The target is a GntR family transcriptional regulator from an unclassified Sagittula, with this sequence: MTGSRKTACLEDLRMRILKLELAPGAELDETQVATAYGLSRTPLREVFQVLGGEGYLRLEHNRGARVAAMDLAALRCLLQTGPLLLATMARQAAEHRGEAALPPLRDAQAGFAAATEEGDAAAAALFNHSFHTQIACMASNPYLMPALRRLLIDHTRLTQGFFQPVKKKEKKQLRKVSQHHATLTDAITAQDAEAAVSTTLQNWDLFRERIEKLMTPEALPISVEAAAATA

The starting design is an 84-residue helical minibinder: MSEELKNKILEIIDKLIEKVEKFPDSDYFKYLSEQLKEFKEMVENNDDLSEDELKQFGRDAYAYLVLVKLQIRIERARRRRRRR

Backbone model:
């Protein structure tokens, strides 16, 4: 019973962090969380250690943990390094993919498309996270996986804001993201590494363009490329 | 460049603080408000910033702009779901 409750606690906390139900930087009290999930302190500390190792939590010396912050340094590193890591992930997934991993990838792709058509931004964020996590697993690279796991937490939390369209053009861009997911899935299926990389970078460019539009009314006398790279 | 850039950075920070304080029940916006106020003090209280340091503060201000604007979209979506 304790092992089943531990697994449920792990999964629920991951989901709540990704959905921003547990805010970046929020304190998690060991006693409150243990009580909420019906765990004693030892299995809860094991949960916190797992989540800390995965990058969901920052463990604190004396009283539990904080949800991973979305701070300036992390955002800067995501925007500079993200396309390199995601392109490398996509290339190696296409090169290394096993056929047994393709159905879960297609399920995540279809789930994202359905969630965006239904206007469910939180579900879309979770399917987007699952989609990229499946690709990371297909890359089969233990040196890459820890970096991808950490990056995808922030990528998922940041992109959730774009999955709630406010304008007609934004809804069209969400359908473009779905098209990129389908094309990437096809490229991985065909083991076409160059198409997988190209599609991944095209999708990243949509994300970069959305970030740049958020900055535009507050122009600073610095180059747009430098501002976009660090934001 | 340096004084004009510093003043524009401070204007962005002030606008962001104003925006986040419109959501007093959001734990994340409380966190961001504190981070923005610390950032403002860092920019205001340092008269010897190099041009490169000011450019870095400009990039930091844009990072906060992105974080705040994306979270506002999420908060507005949550409010719409509750209303029907």
């Amino acid at each position: 019973m304790t092992g089943s409750r531990k697994t449920a606690c792990l999964e629920d906390l991951r989901m709540r962090i990704l959905k921003l139900e547990l805010a970046p930087g929020a304190e998690l009290d060991e006693t409150q969380v243990a009580t909420a999930y019906g765990l004693s302190r030892t299995p809860l500390r094991e949960v916190f250690q797992v989540l800390g190792g995965e990058g969901y939590l920052r463990l604190e010396h004396n009283r539990g943990a904080r949800v991973a912050a979305m701070d300036l340094a992390a955002l800067r590193c995501l925007l500079q390094t993200g396309p390199l890591l995601l392109a490398t992930m996509a290339r190696q997934a296409a090169e290394h993919r096993g056929e047994a991993a393709l159905p879960p990838l297609r399920d995540a792709q279809a789930g994202f498309a359905a969630a965006t058509e239904e206007g469910d931004a939180a579900a879309a964020a979770l399917f987007n996270h699952s989609f990229h996590t499946q690709i990371a697993c297909m890359a089969s690279n233990p040196y890459l996986m820890p970096a991808l796991r950490r990056l995808l937490i922030d990528h998922t939390r940041l992109t959730q804001g774009f999955f709630q369209p406010v304008k007609k053009k934004e809804k069209k861009q969400l359908r473009k993201v779905s098209q990129h997911h389908a094309t990437l899935t096809d490229a991985i299926t065909a083991q076409d590494a160059e198409a997988a990389v190209s599609t991944t970078l095209q999708n990243w460019d949509l994300f970069r363009e959305r970030i740049e539009k958020l900055m535009t009314p507050e122009a600073l006398p610095i180059s747009v490329e430098a501002a976009a790279a660090t934001a | 460049m340096s004084e004009e850039l510093k003043n524009k950075i401070l204007e962005i920070i002030d606008k962001l603080i104003e925006k986040v304080e419109k959501f007093p029940d959001s734990d994340y916006f409380k966190y961001l408000s504190e981070q923005l106020k610390e950032f403002k003090e860092m920019v205001e209280n340092n008269d010897d910033l190099s041009e490169d340091e000011l450019k870095q503060f400009g990039r930091d201000a844009y990072a906060y702009l992105v974080l705040v604007k994306l979270q506002i979209r999420i908060e507005r979506a949550r409010r719409r779901r509750r209303r029907r």

The site centres on a nonpolar surface that includes target Leu72, Leu75, Phe162, Ile211, Leu214 and Met215. Around it lie the target's charged Arg76 and Glu170, and its loops near Leu20, Gln164 and Leu220. The binder lays its third helix across this surface, with its first helix beside target Leu220 and its second beside target Pro24. All structures and binding effects here are computed, not measured, and may be mistaken.

## Step 1: position 62

The first mutation is leucine in place of Tyr62, on the binder's third helix. The tyrosine rests against target Met215, Glu218, Leu220 and Ile222 and hydrogen-bonds to the Leu220 backbone. In terms of predicted binding, the mutation makes the binder superior to the starting design, and it is carried forward in the running best.

Leucine keeps target Met215, Leu220 and Ile222, giving up the hydrogen bond and the Glu218 contact. A compact aliphatic side chain probably suits these greasy neighbours better than a phenol does.

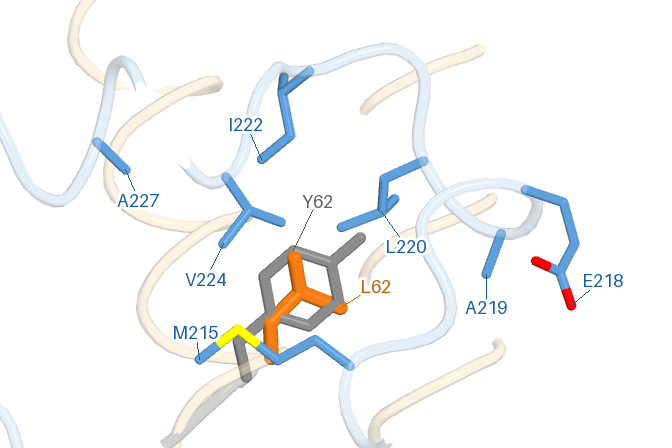
Leucine (orange) in place of binder Tyr62 (gray), with target residues in blue, including Met215, Glu218, Leu220 and Ile222. Only one of the repeated predictions is pictured each time, with dashes for its possible hydrogen bonds; only those that persist from model to model count as bonds in the text.

## Step 2: position 66

One helical turn along, the binder takes asparagine in place of Val66, which sits among target Leu75, Ile211, Leu214 and Met215. As long as this mutation is included, the binder is expected to underperform the running best, so valine stays.

No reliable bound arrangement emerges, which leaves the new contacts unknown. A plausible cost is burying a polar amide among side chains that cannot satisfy its hydrogen bonds.

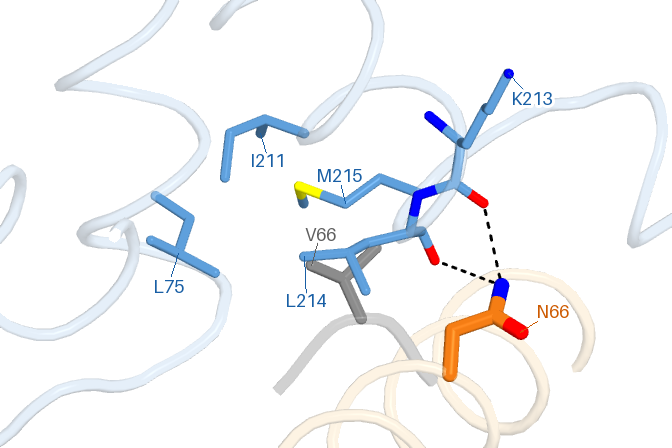
Asparagine in place of binder Val66, with target Leu75, Ile211, Leu214 and Met215.

## Step 3: positions 55 and 63

This step combines arginine in place of Lys55 with methionine in place of Ala63, both on the binder's third helix. The lysine touches target Ile222, while the alanine only grazes target Leu72, Leu75 and Met215. Under these mutations, modelled binding is far better, and both enter the running best.

Arginine keeps the same partner, and methionine settles against target Leu72 and Leu79. Nearby, binder Tyr28 trades target Met70 for Leu20, and binder Tyr31 gains target Pro24. Methionine may fill nonpolar space that alanine leaves empty, but neither mutation is tested alone, so the gain belongs to the pair.

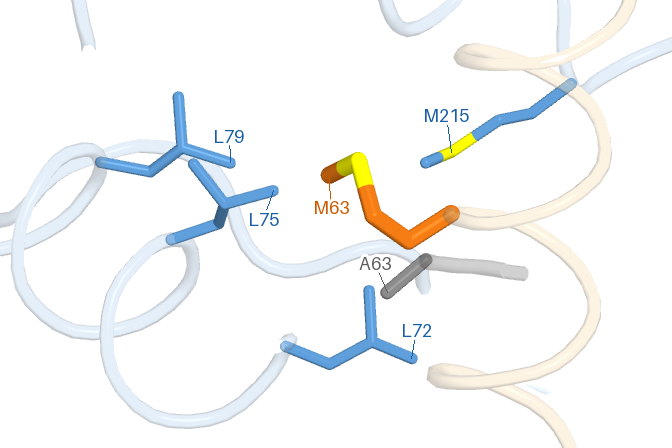
Methionine in place of binder Ala63, with target Leu72, Leu75, Leu79 and Met215.

## Step 4: position 77

Late in the third helix, the binder receives arginine in place of Ala77, which lies against target Gln164. The mutation is predicted to leave the binder inferior to the running best, and it is dropped.

Arginine still touches target Gln164 and adds hydrogen bonds to it and to the backbone of target Gly119. These contacts do not explain the loss, though ordering a long side chain in an arginine-rich stretch may cost more than the bonds return.

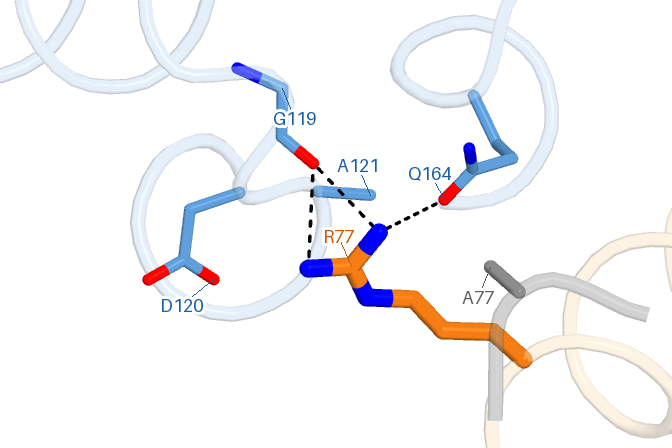
Arginine in place of binder Ala77, with target Gly119 and Gln164.

## Step 5: positions 71 and 73

Here the third helix carries tryptophan in place of Gln71 and glutamine in place of Arg73. Binder Gln71 just brushes target Leu20. Binder Arg73 lies along target Gln164 and Val166, hydrogen-bonds to the Gln164 backbone and forms a salt bridge with target Glu170. With both included, the binder is expected to underperform the running best, and neither is kept.

Tryptophan reaches target Leu20, Pro24 and Met70, but the new glutamine only skims target Gly161 and Val166. Losing the arginine's interactions may outweigh the added packing, although the two effects cannot be separated.

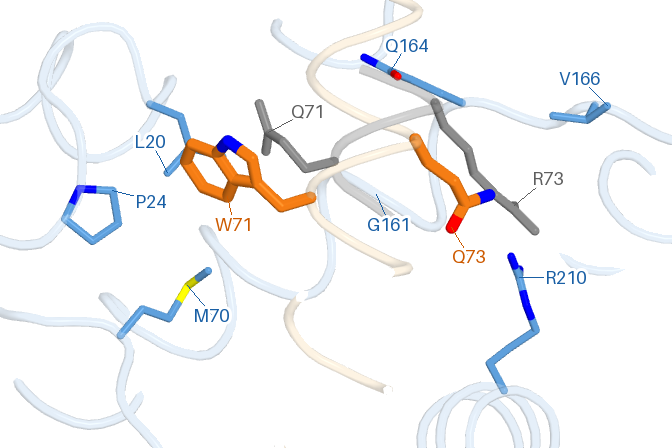
Tryptophan in place of binder Gln71 and glutamine in place of binder Arg73, with target Leu20, Pro24, Met70, Gly161 and Val166.

## Step 6: position 73

The mutation is glutamate in place of Arg73, the binder's salt-bridge partner for target Glu170. Under this charge reversal, computed binding is far worse, and the running best stands.

Glutamate makes only glancing contact with target Gly161, and the links to target Gln164, Val166 and Glu170 disappear. The likely reason is that a shorter, acidic side chain can neither donate the backbone hydrogen bond nor pair with another acid.

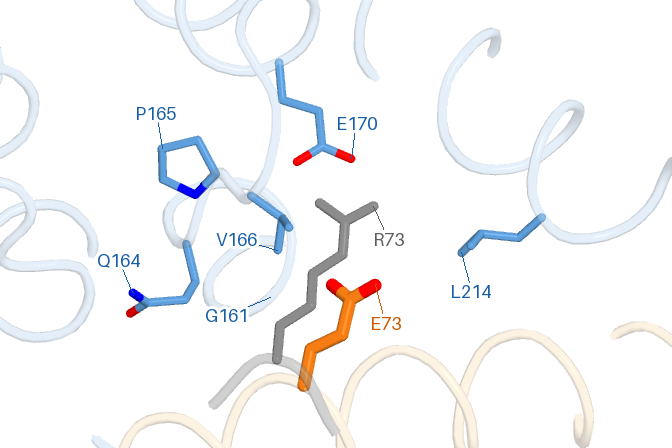
Glutamate in place of binder Arg73, with target Gly161, Gln164, Val166 and Glu170.

## Step 7: position 31

On the second helix, the binder takes phenylalanine in place of Tyr31, whose side chain meets target Pro24 and Gly25. In terms of predicted binding, this makes the binder inferior to the running best, so tyrosine remains.

The ring now lies against target Ala69 and Asp71, and binder Tyr28 moves from target Leu20 back to Met70. The hydroxyl may help position this helix, although the tyrosine shows no hydrogen bond to the target at this stage.

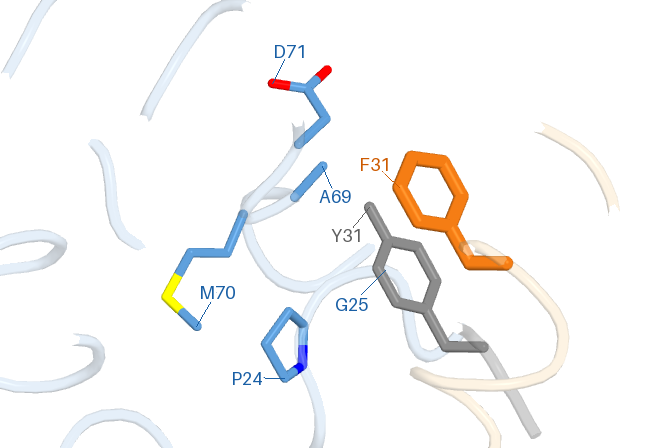
Phenylalanine in place of binder Tyr31, with target Pro24, Gly25, Ala69 and Asp71.

## Step 8: position 70

This step puts histidine in place of Leu70, a third-helix residue nestled against target Gly161, Phe162 and Leu214. As long as histidine is included, the binder is predicted to fall far short of the running best, and leucine is retained.

Histidine touches target Leu158, Gly161 and Phe162 and hydrogen-bonds to the Leu158 backbone, but loses Leu214. Binder Leu62 also parts from target Glu218 and Ile222. The new bond apparently cannot pay for placing a polar ring in a hydrophobic spot.

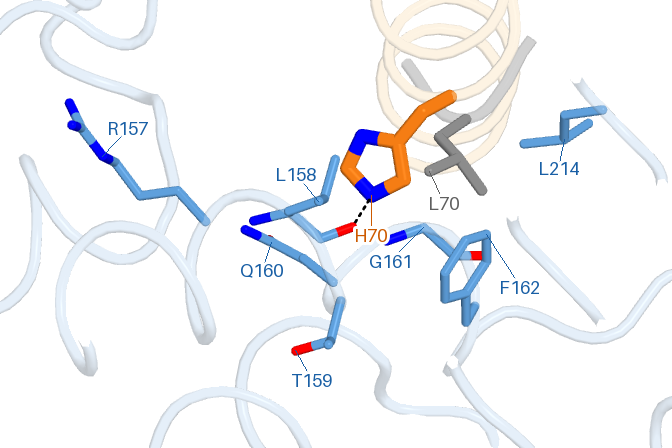
Histidine in place of binder Leu70, with target Leu158, Gly161, Phe162 and Leu214.

## Step 9: position 73

Next comes leucine in place of Arg73, the binder residue that spans target Gln164, Val166 and Glu170. Under this mutation, predicted binding is far worse, and it is set aside.

Leucine scarcely reaches target Gly161 and keeps none of the arginine's partners. Since a neutral residue also fares badly, charge repulsion is unlikely to be the whole explanation for the glutamate result.

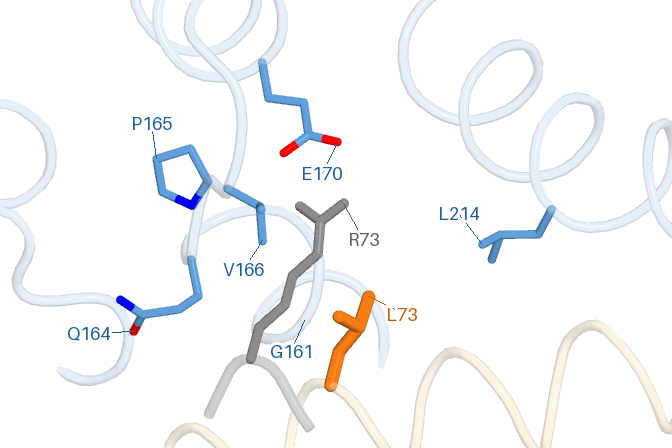
Leucine in place of binder Arg73, with target Gly161, Gln164, Val166 and Glu170.

## Step 10: position 58

Early in the third helix, the binder gets leucine in place of Gly58, which has only marginal contact with target Leu220 and Ile222. In terms of modelled binding, the result is on par with the running best, which keeps its glycine.

Leucine picks up target Ala227, while binder Leu5, Ile12 and Arg55 lose target Pro221, Glu218 and Ile222, respectively. The gain and the losses may simply cancel.

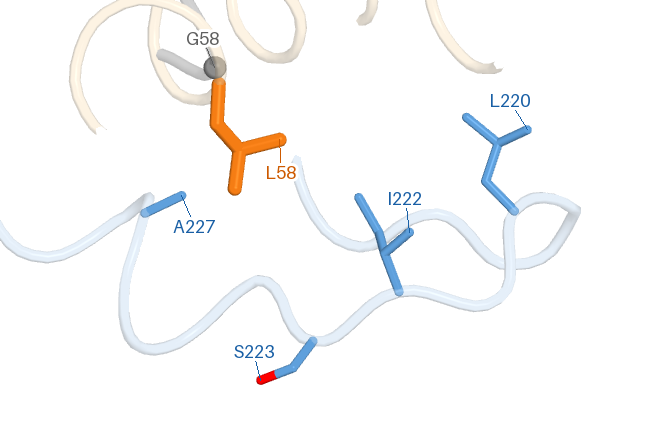
Leucine in place of binder Gly58, with target Leu220, Ile222 and Ala227.

## Step 11: positions 73 and 78

The binder now carries threonine in place of Arg73 and methionine in place of Arg78. The first arginine engages target Gln164, Val166 and Glu170, and the second hydrogen-bonds to the backbone of target Lys19. With this pair included, the binder is expected to underperform the running best by a wide margin, so both arginines stay.

Threonine retains only packing against target Gln164, and methionine finds no lasting partner. The lost polar interactions probably account for the drop. Earlier steps suggest that position 73 could suffice, leaving the share of position 78 unknown.

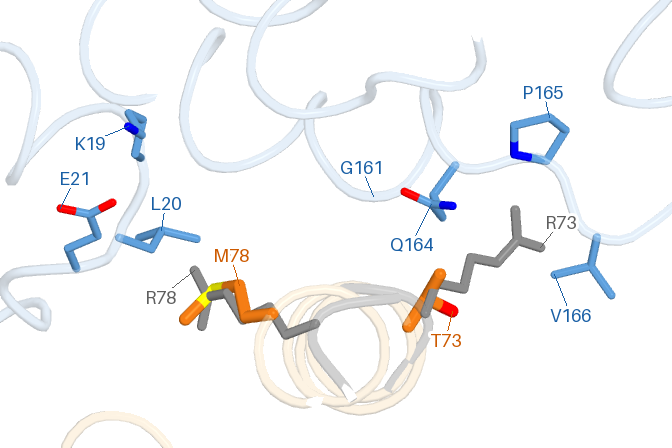
Threonine in place of binder Arg73 and methionine in place of binder Arg78, with target Lys19, Leu20, Gln164 and Val166.

## Step 12: position 73

This mutation is phenylalanine in place of Arg73, setting an aromatic ring where the binder bonds to target Gln164 and Glu170. Under it, computed binding is worse, and the running best is unchanged.

The ring leans on target Gly161 and Phe162, and the binder shifts on the target. This packing may be why the loss is smaller than with leucine or glutamate, but it does not seem to replace the arginine's polar bonds.

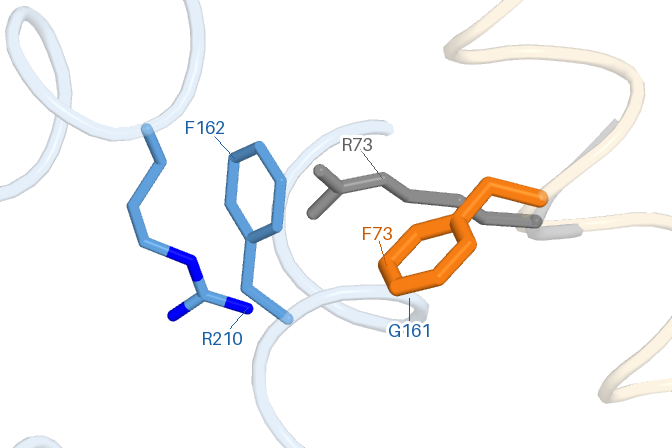
Phenylalanine in place of binder Arg73, with the previous binder overlaid on the new pose and target Gly161, Phe162 and Arg210 drawn.

## Step 13: position 12

On the first helix, the binder takes lysine in place of Ile12, which touches target Glu218 and Leu220. Predicted binding is on par with the running best, and the mutation is not adopted.

Lysine keeps the contact with target Leu220 and forms a salt bridge with target Glu218. At the edge of the interface, competition from water probably leaves such a pair with little net benefit.

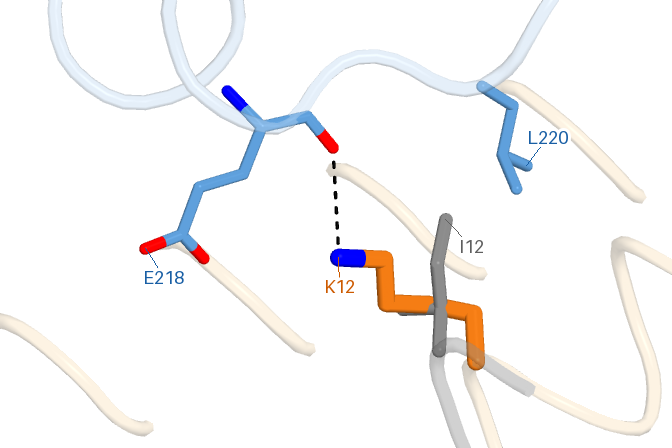
Lysine in place of binder Ile12, with target Glu218 and Leu220.

## Step 14: position 28

The second helix receives asparagine in place of Tyr28, which in the running best rests on target Leu20 and Pro24. As long as asparagine is included, the binder is expected to outbind the running best, and this design takes over.

Asparagine hydrogen-bonds to the backbone of target Leu20 and sits against target Ala23, while a few contacts around target Pro221 lapse. The tyrosine switches partners across earlier variants, so a short amide that meets the loop's backbone may offer a better-defined fit.

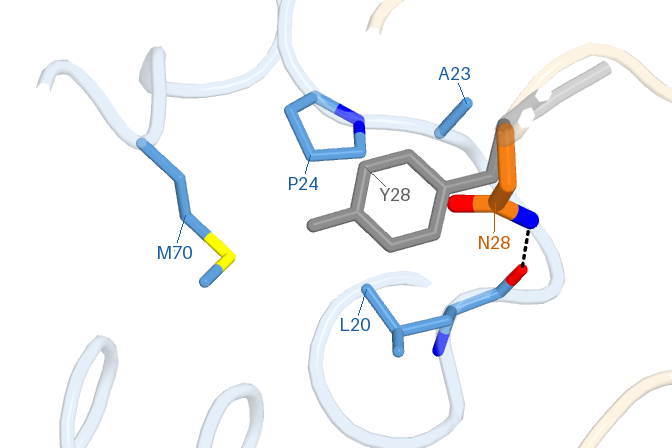
Asparagine in place of binder Tyr28, with target Leu20, Ala23, Pro24 and Met70.

## Step 15: position 60

This step places serine in place of Asp60, a third-helix residue that touches target Leu72 and forms a salt bridge with target Arg76. Under the mutation, modelled binding is far worse, so aspartate is kept.

Serine manages a hydrogen bond to target Arg76 but loses the charge pairing and the Leu72 contact. The binder also moves, and its Asn28 lets go of target Leu20 and Ala23. The salt bridge therefore seems to help hold the whole binder in register.

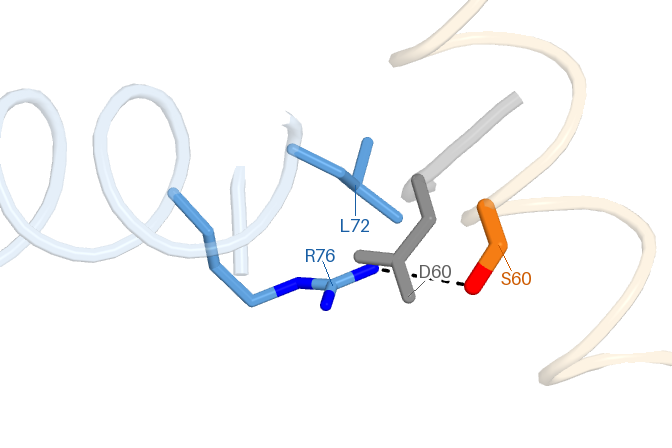
Serine in place of binder Asp60, with target Leu72 and Arg76.

## Step 16: positions 66 and 77

The binder takes alanine in place of Val66 together with arginine in place of Ala77. The valine contacts target Ile211, Leu214 and Met215, and the original alanine contacts target Gln164. In terms of predicted binding, the pair makes the binder inferior to the running best, and it is discarded.

Binder Ala66 reaches only target Leu214, while the arginine again hydrogen-bonds to target Gln164. Thinner hydrophobic packing is a plausible cost, but the arginine is unfavourable by itself in step 4, so the effect of alanine remains uncertain.

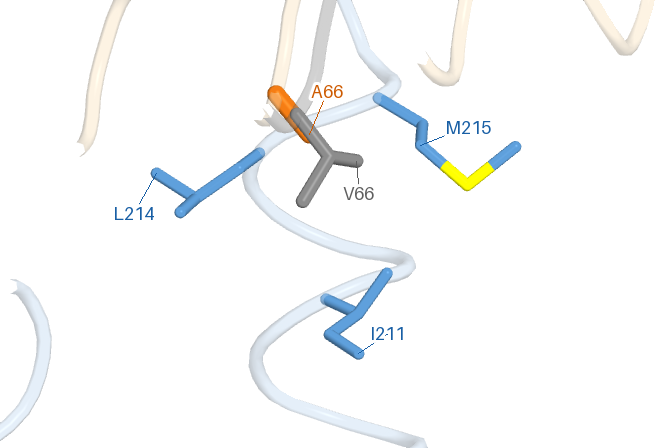
Alanine in place of binder Val66, with target Ile211, Leu214 and Met215.

## Step 17: position 59

The mutation is glutamate in place of Arg59, a third-helix residue with no stable partner on the target. With it included, the binder is expected to track the running best closely, and arginine stays.

Glutamate only grazes target Val224. The charge reversal probably matters little because neither side chain is really engaged.

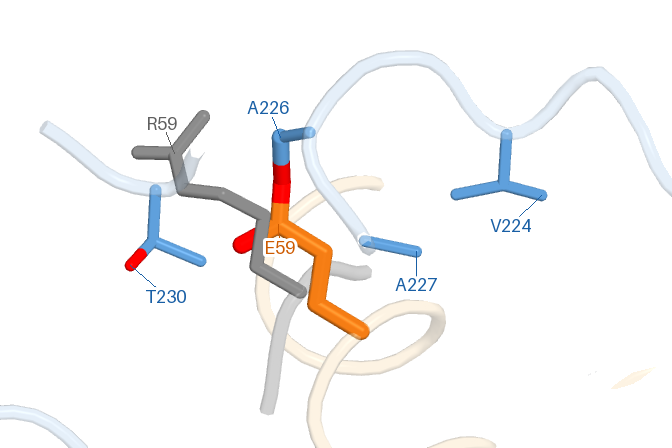
Glutamate in place of binder Arg59, with target Val224, Ala226 and Ala227.

## The resulting design

The overall best is the design from step 14, predicted to bind far better than the start and modelled with a confident interface. It carries arginine in place of Lys55, leucine in place of Tyr62, methionine in place of Ala63 and asparagine in place of Tyr28.

Its sequence is: MSEELKNKILEIIDKLIEKVEKFPDSDNFKYLSEQLKEFKEMVENNDDLSEDELRQFGRDALMYLVLVKLQIRIERARRRRRRR

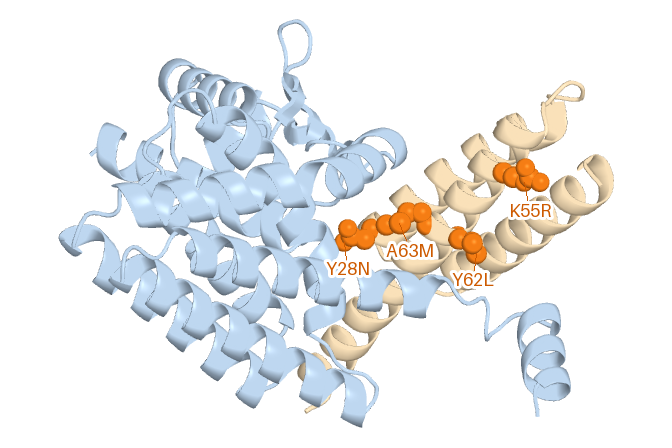
The final complex, with the target in pale blue, the binder in pale orange and the side chains that differ from the start as orange spheres.

## What this target wants

The predictions favour a nonpolar face on the binder's third helix. Binder Leu62 and Val66 cover target Met215, with the valine also reaching Ile211 and Leu214, and binder Leu70 meets target Phe162. Binder Met63 extends the face to target Leu72 and Leu79, though its support comes only in combination with binder Arg55.

They also favour a charged anchor on each side of that face: binder Asp60 for target Arg76, and binder Arg73 for target Glu170 and the Gln164 backbone. On the second helix, the preferred residues are Asn28 and Tyr31, which in the final model hydrogen-bond to the backbones of target Leu20 and Met70, respectively.

The mutations tried at binder positions 12, 58 and 59 make little predicted difference. The predictions argue against replacing either anchor, removing the hydroxyl of binder Tyr31, putting arginine at binder position 77, or introducing polar side chains at binder positions 66 and 70, even where a new hydrogen bond appears.